# Fitting an antibody Fv to Inbricusvirus thioredoxin-1

The site on thioredoxin-1 from Inbricusvirus inbricus posed a problem of mixed chemistry. Small hydrophobic side chains shared the surface with exposed backbone, acids and bases, so a binder had to cover the greasy patches while offering partners to any polar groups it buried.

Target sequence: MTREEFDNAVAVGPKLMVRFTASWCGPCKVYGPVFDEVLDKHPEVNTLVIDADSNKELCASLGVRGLPTTMRFENGALYSTKVGSLTAGQLETILAG

Starting Fv: VH: EVQLQESGAELVRPGTSVKMSCKAAGYTFIRYTLGWVKQRPGHGLEWIGDINLLVGSVNYNEKFKGKATLTADTSSSTAYMQLSSLTSEDSALYYCARAKGHTPGIYGYWGQGTLVTVSA VL: DIVMTQSPASLSASVGETVTITCRASENIYTDLTWYQQKQGKSPQLLVYNADTLAEGVPSRFSGSGSGTQFSLKINSLQPEDFGSYYCQHYSEYPFTFGTGTKLEIK

Numbering runs sequentially along each chain and follows no antibody scheme. All structures and outcomes here were computed, and none was confirmed by experiment.

Initially, heavy-chain Arg31 hydrogen-bonded to the target's backbone and Thr47, and heavy-chain Tyr32 to its Asp40. Heavy-chain Leu54 and Val55 covered a largely nonpolar patch, while heavy-chain His102 lay against target Asp36, Thr47 and Val49. The light chain met the target around Ser23, Trp24 and Lys29. Each mutant was made from the template, meaning the best design so far, and compared with it.

## CDR-L1 and the neighboring heavy-chain loops

Light-chain D32Y seemed to hurt predicted binding. The aspartate had made a hydrogen bond to target Ser23 and a salt bridge with Lys29. Tyrosine gave up both, instead bonding to the backbone of Lys29 and resting against Lys29 and Pro33. Elsewhere, light-chain Tyr49 gained a bond to target Glu37, but heavy-chain Arg31 lost its bond to Val45 and His102 left Val49. The ring may have nudged the whole interface out of register. The edit was dropped.

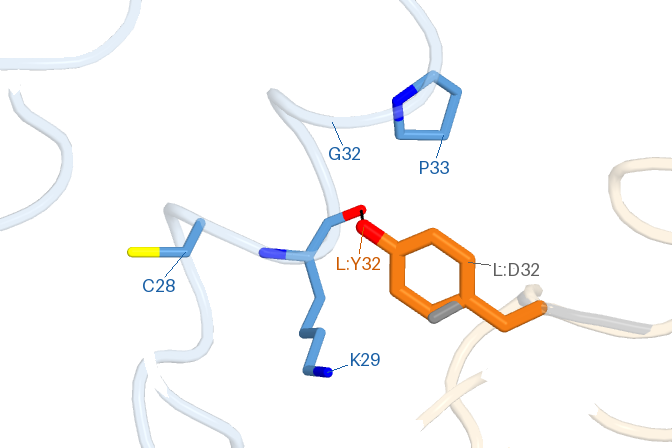
Light-chain D32Y near target Lys29 and Pro33, with the old binder laid onto the new pose, the old side chain gray, the new one orange and target residues blue. Throughout, dashed lines are the polar contacts of just the one model drawn; the text goes by what most predictions agree on, which may be fewer bonds.

Heavy-chain N52E together with light-chain Y30R sharply reduced predicted engagement. The asparagine had only grazed target Leu48, while the tyrosine had lain against Ser23 and Trp24. The mutant could not be placed reliably on the target. Either an acid beside a leucine or the loss of aromatic packing could have been responsible, and neither edit was kept.

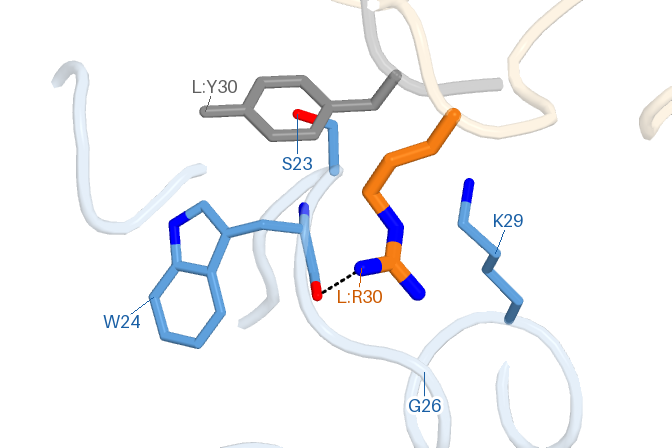
Light-chain Y30R with target Ser23, Trp24 and Lys29.

With heavy-chain R31F, the hold on the target was expected to weaken greatly. Arginine had hydrogen-bonded to the backbone of target Leu39 and Val45 and to Thr47. Phenylalanine has no side-chain donor to offer, which probably explains why no dependable complex emerged. Arg31 stayed.

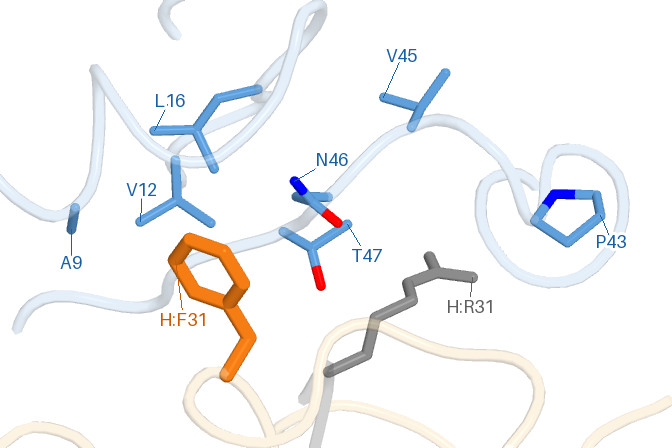
Heavy-chain R31F with target Pro43, Val45, Asn46 and Thr47.

## The rim of the interface

Heavy-chain S57V seemed not to matter for predicted binding. Serine had made no consistent contact, and valine reached target Glu5. A small nonpolar group presumably gained little from touching a charged helix residue, and the template was unchanged.

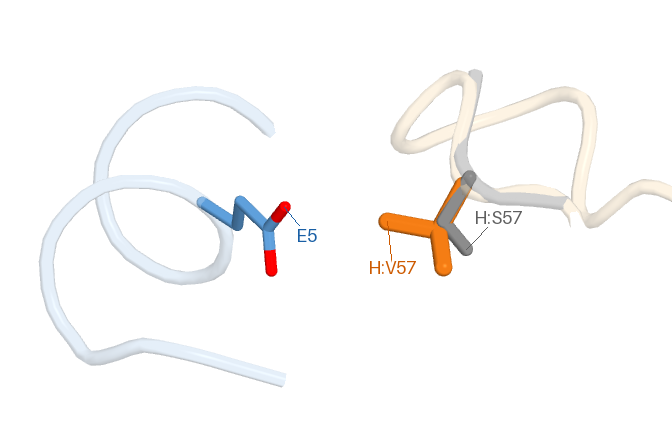
Heavy-chain S57V beside target Glu5.

Heavy-chain T33N combined with light-chain S92V improved modelled engagement. Neither threonine nor asparagine at heavy-chain position 33 touched the target consistently, and light-chain position 92 only brushed Ser23 before and after. These contacts did not explain the gain, and neither edit could be credited alone. The double mutant became the template.

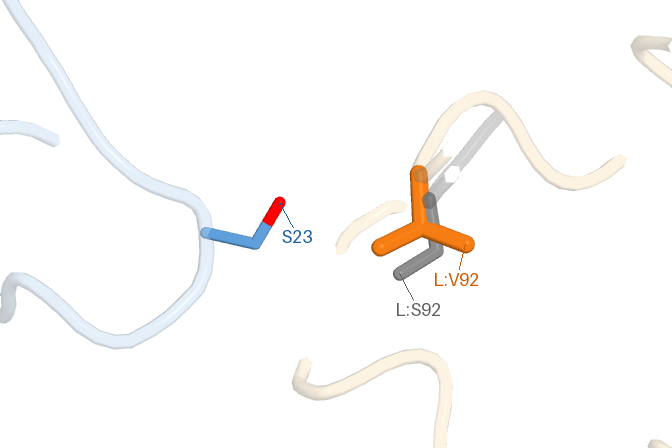
Light-chain S92V beside target Ser23.

With light-chain N50P, binding was expected to stay about the same. Asparagine had skimmed target Lys29, whereas proline made no lasting contact, and heavy-chain His102 lost a hydrogen bond to Thr47. Neither interaction appeared critical, but the edit offered no advantage and was left out.

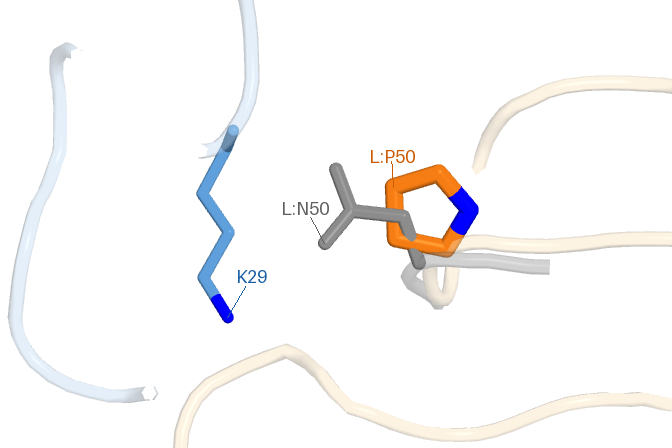
Light-chain N50P near target Lys29.

Heavy-chain Y32N seemed to make little difference to predicted binding. Tyrosine had hydrogen-bonded to target Asp40, and the shorter asparagine found no regular partner. That bond was apparently dispensable, perhaps because water can satisfy an exposed carboxylate about as well. The template kept Tyr32.

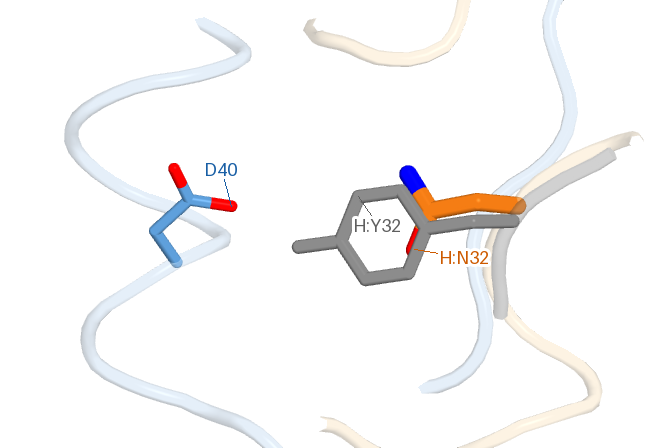
Heavy-chain Y32N near target Asp40.

## CDR-H3 and the charged patches

Heavy-chain T103E raised predicted engagement above the template's. Threonine had only just reached target Arg19 and Val49. Glutamate settled against Val49, and the adjacent heavy-chain His102 gained a hydrogen bond to target Asp40. The longer side chain plausibly supplied packing through its methylene groups while bringing negative charge toward Arg19, although no salt bridge appeared at this stage. The edit was carried forward.

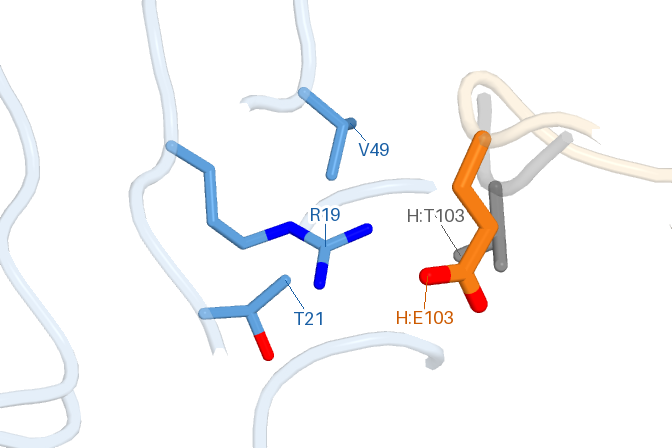
Heavy-chain T103E with target Arg19, Thr21 and Val49.

With light-chain D32R, modelled binding held roughly steady. Arginine lost the aspartate's salt bridge with target Lys29, but it kept the hydrogen bond to Ser23 and added packing there. Meanwhile, light-chain Asp52 took over the salt bridge, and light-chain Thr31 and Asn50 closed against Lys29. This compensation may explain why a charge reversal was tolerated where tyrosine, which preserved neither the Ser23 bond nor a salt bridge, was not. Asp32 was retained.

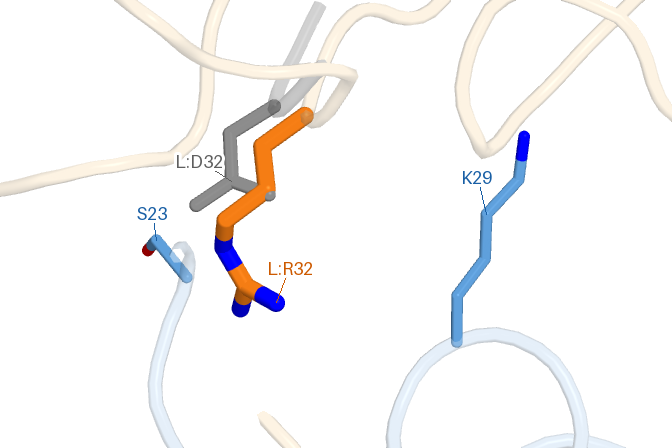
Light-chain D32R with target Ser23 and Lys29.

## CDR-H1 and CDR-H2

Heavy-chain Y32G seemed to harm predicted binding. The tyrosine's bond to target Asp40 disappeared, and the loop's other contacts shifted: heavy-chain Thr28 bonded to the backbone of Pro43, while Arg31 traded packing on Pro43 for packing on Thr47. Asparagine had lost the same Asp40 bond without penalty, so the likelier cause was that glycine, with no side chain, loosened the loop presenting Arg31. The edit was discarded.

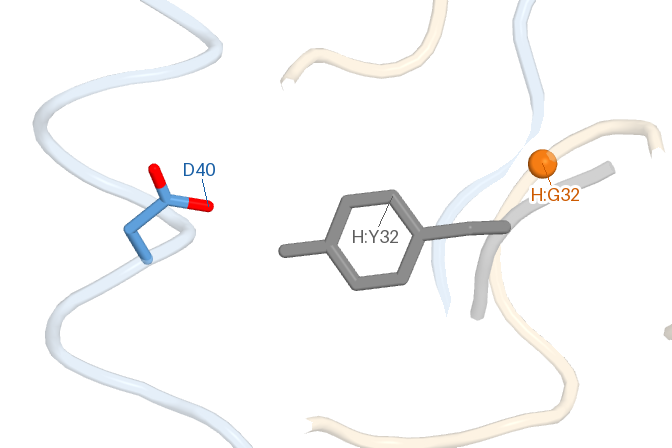
Heavy-chain Y32G near target Asp40.

Heavy-chain R31E left modelled engagement far below the template's. Arginine had by now been bonding to the backbone of target Leu39, His42 and Val45 and leaning on Pro43. The glutamate mutant gave no trustworthy pose. Backbone carbonyls need donors, and a carboxylate would probably be repelled both by them and by nearby Asp40. The template stood.

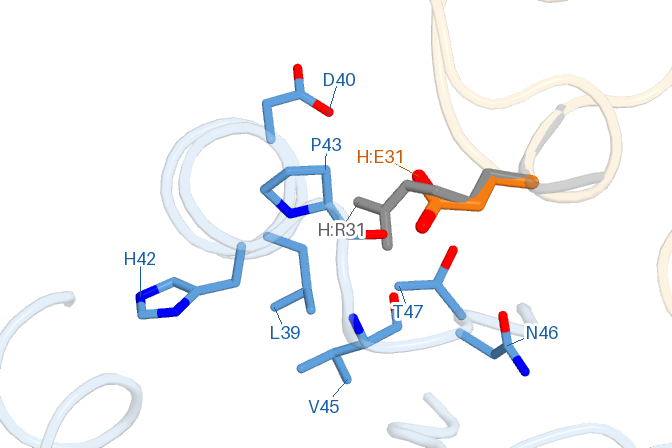
Heavy-chain R31E, laid onto the earlier design's pose, with target Leu39, Asp40, His42 and Val45.

With heavy-chain V55R and H102K together, binding was expected to weaken severely. Valine had nestled against target Met1, Glu5 and Leu48. Histidine had packed against Asp36 and Thr47 and hydrogen-bonded to Asp40 and Thr47. The mutant's placement was too uncertain to assign new contacts. Long, flexible cations may have fitted poorly where compact residues had sat, but the blame could not be divided, and both edits were dropped.

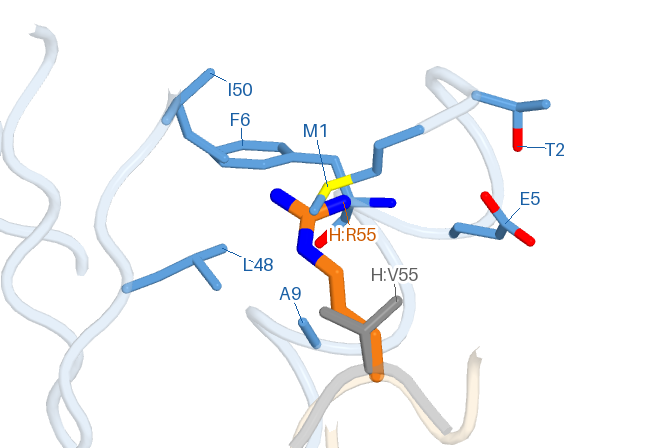
Heavy-chain V55R, laid onto the earlier design's pose, with target Met1, Glu5 and Leu48.

Heavy-chain L54Y seemed roughly neutral for predicted binding. Leucine had covered target Ala9, Val12, Asn46 and Leu48. Tyrosine kept these contacts, reached Leu16 and bonded to the backbone of Ala9. Heavy-chain Arg31 gained a salt bridge with Asp40 but left Pro43, and His102 added bonds to Asp36. The extra contacts brought no net benefit, perhaps because accommodating the ring had its own cost. Leu54 remained.

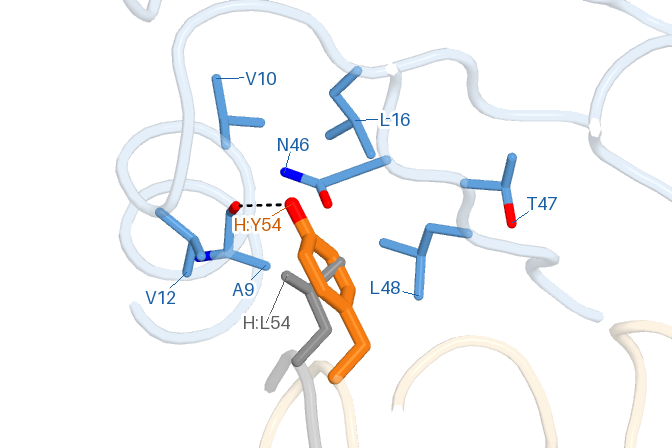
Heavy-chain L54Y with target Ala9, Val12, Leu16, Asn46 and Leu48.

Heavy-chain R31K improved predicted engagement. Lysine preserved the arginine's bonds to the backbone of target Leu39, His42 and Val45, along with its packing on Pro43, and added a hydrogen bond to Thr47. Heavy-chain His102 also came to rest against Leu39. Unlike phenylalanine or glutamate, lysine remained a cationic donor, and its compact ammonium group may have fitted this cluster of oxygens better than a broad guanidinium. This mutant became the template.

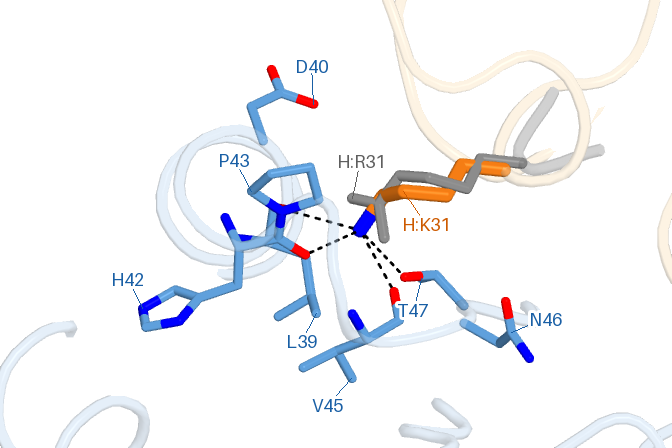
Heavy-chain R31K with target Leu39, His42, Pro43, Val45 and Thr47.

With heavy-chain L54W, binding was expected to fall steeply. Tryptophan kept the leucine's contacts with target Ala9, Val12 and Asn46 and, like tyrosine, added Leu16 and a bond to the backbone of Ala9. However, heavy-chain Lys31 lost its bond to Thr47. The larger indole may have exceeded the room available, though the contacts hardly accounted for so large a drop. The edit was not kept.

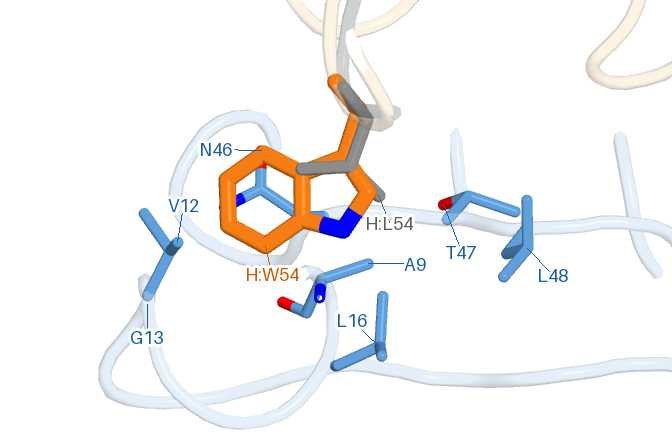
Heavy-chain L54W with target Ala9, Val12, Leu16 and Asn46.

## CDR-L3

Light-chain V92I seemed to leave predicted binding where it was. Valine had made glancing contact with target Ser23, and isoleucine packed against it more fully. An extra carbon beside a small polar residue probably buried little useful surface, so Val92 stayed.

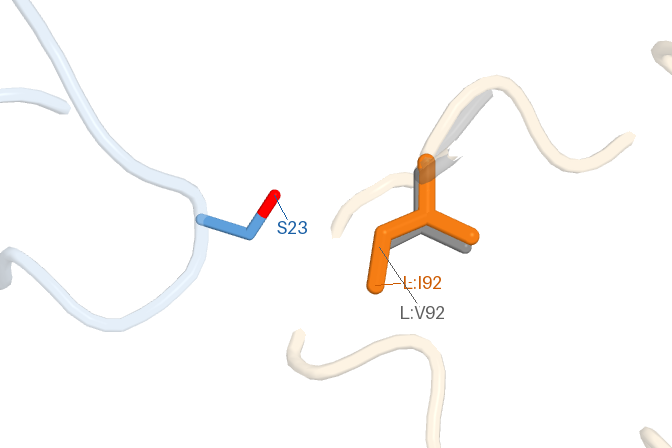
Light-chain V92I beside target Ser23.

## The assembled interface

The best design carried heavy-chain R31K, T33N and T103E with light-chain S92V. It was predicted to bind far better than the starting Fv, with a confidently modelled interface in which heavy-chain Glu103 formed a salt bridge with target Arg19.

Final Fv: VH: EVQLQESGAELVRPGTSVKMSCKAAGYTFIKYNLGWVKQRPGHGLEWIGDINLLVGSVNYNEKFKGKATLTADTSSSTAYMQLSSLTSEDSALYYCARAKGHEPGIYGYWGQGTLVTVSA VL: DIVMTQSPASLSASVGETVTITCRASENIYTDLTWYQQKQGKSPQLLVYNADTLAEGVPSRFSGSGSGTQFSLKINSLQPEDFGSYYCQHYVEYPFTFGTGTKLEIK

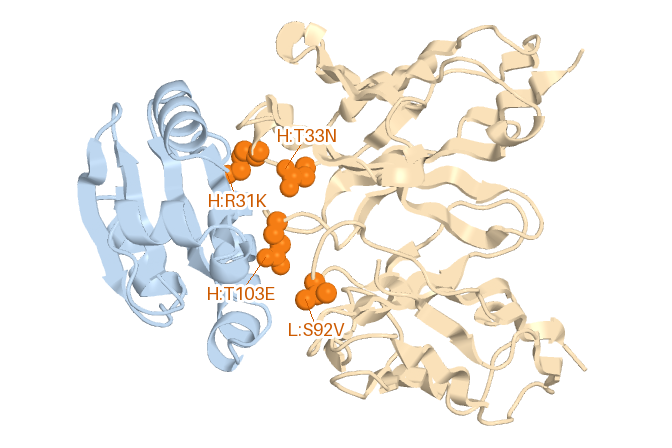
The whole final complex, with the target pale blue, the binder pale orange and side chains that differ from the start shown as orange spheres.

The predictions favored a cationic hydrogen-bond donor at heavy-chain position 31, preferably lysine, facing Thr47 and the backbone of target Leu39, His42 and Val45. They also favored glutamate at heavy-chain 103, by target Arg19 and Val49. Heavy-chain 54 suited a moderately sized hydrophobic residue over Ala9 and Val12, with leucine sufficient and tyrosine tolerated. Light-chain 32 did best with a side chain that bonded to Ser23 while an acid, there or nearby, paired with Lys29.

Heavy-chain His102, against target Asp36, Leu39, Asp40 and Thr47, and light-chain Tyr30, against Ser23 and Trp24, looked worth preserving, although each was replaced only in a double mutant. Heavy-chain Asn33 and light-chain Val92 were supported only as a pair.

The predictions argued against phenylalanine or glutamate at heavy-chain 31, glycine at heavy-chain 32, tryptophan at heavy-chain 54 and tyrosine at light-chain 32. Extra nonpolar contact with the target's Glu5 or Ser23 brought no computed gain by itself.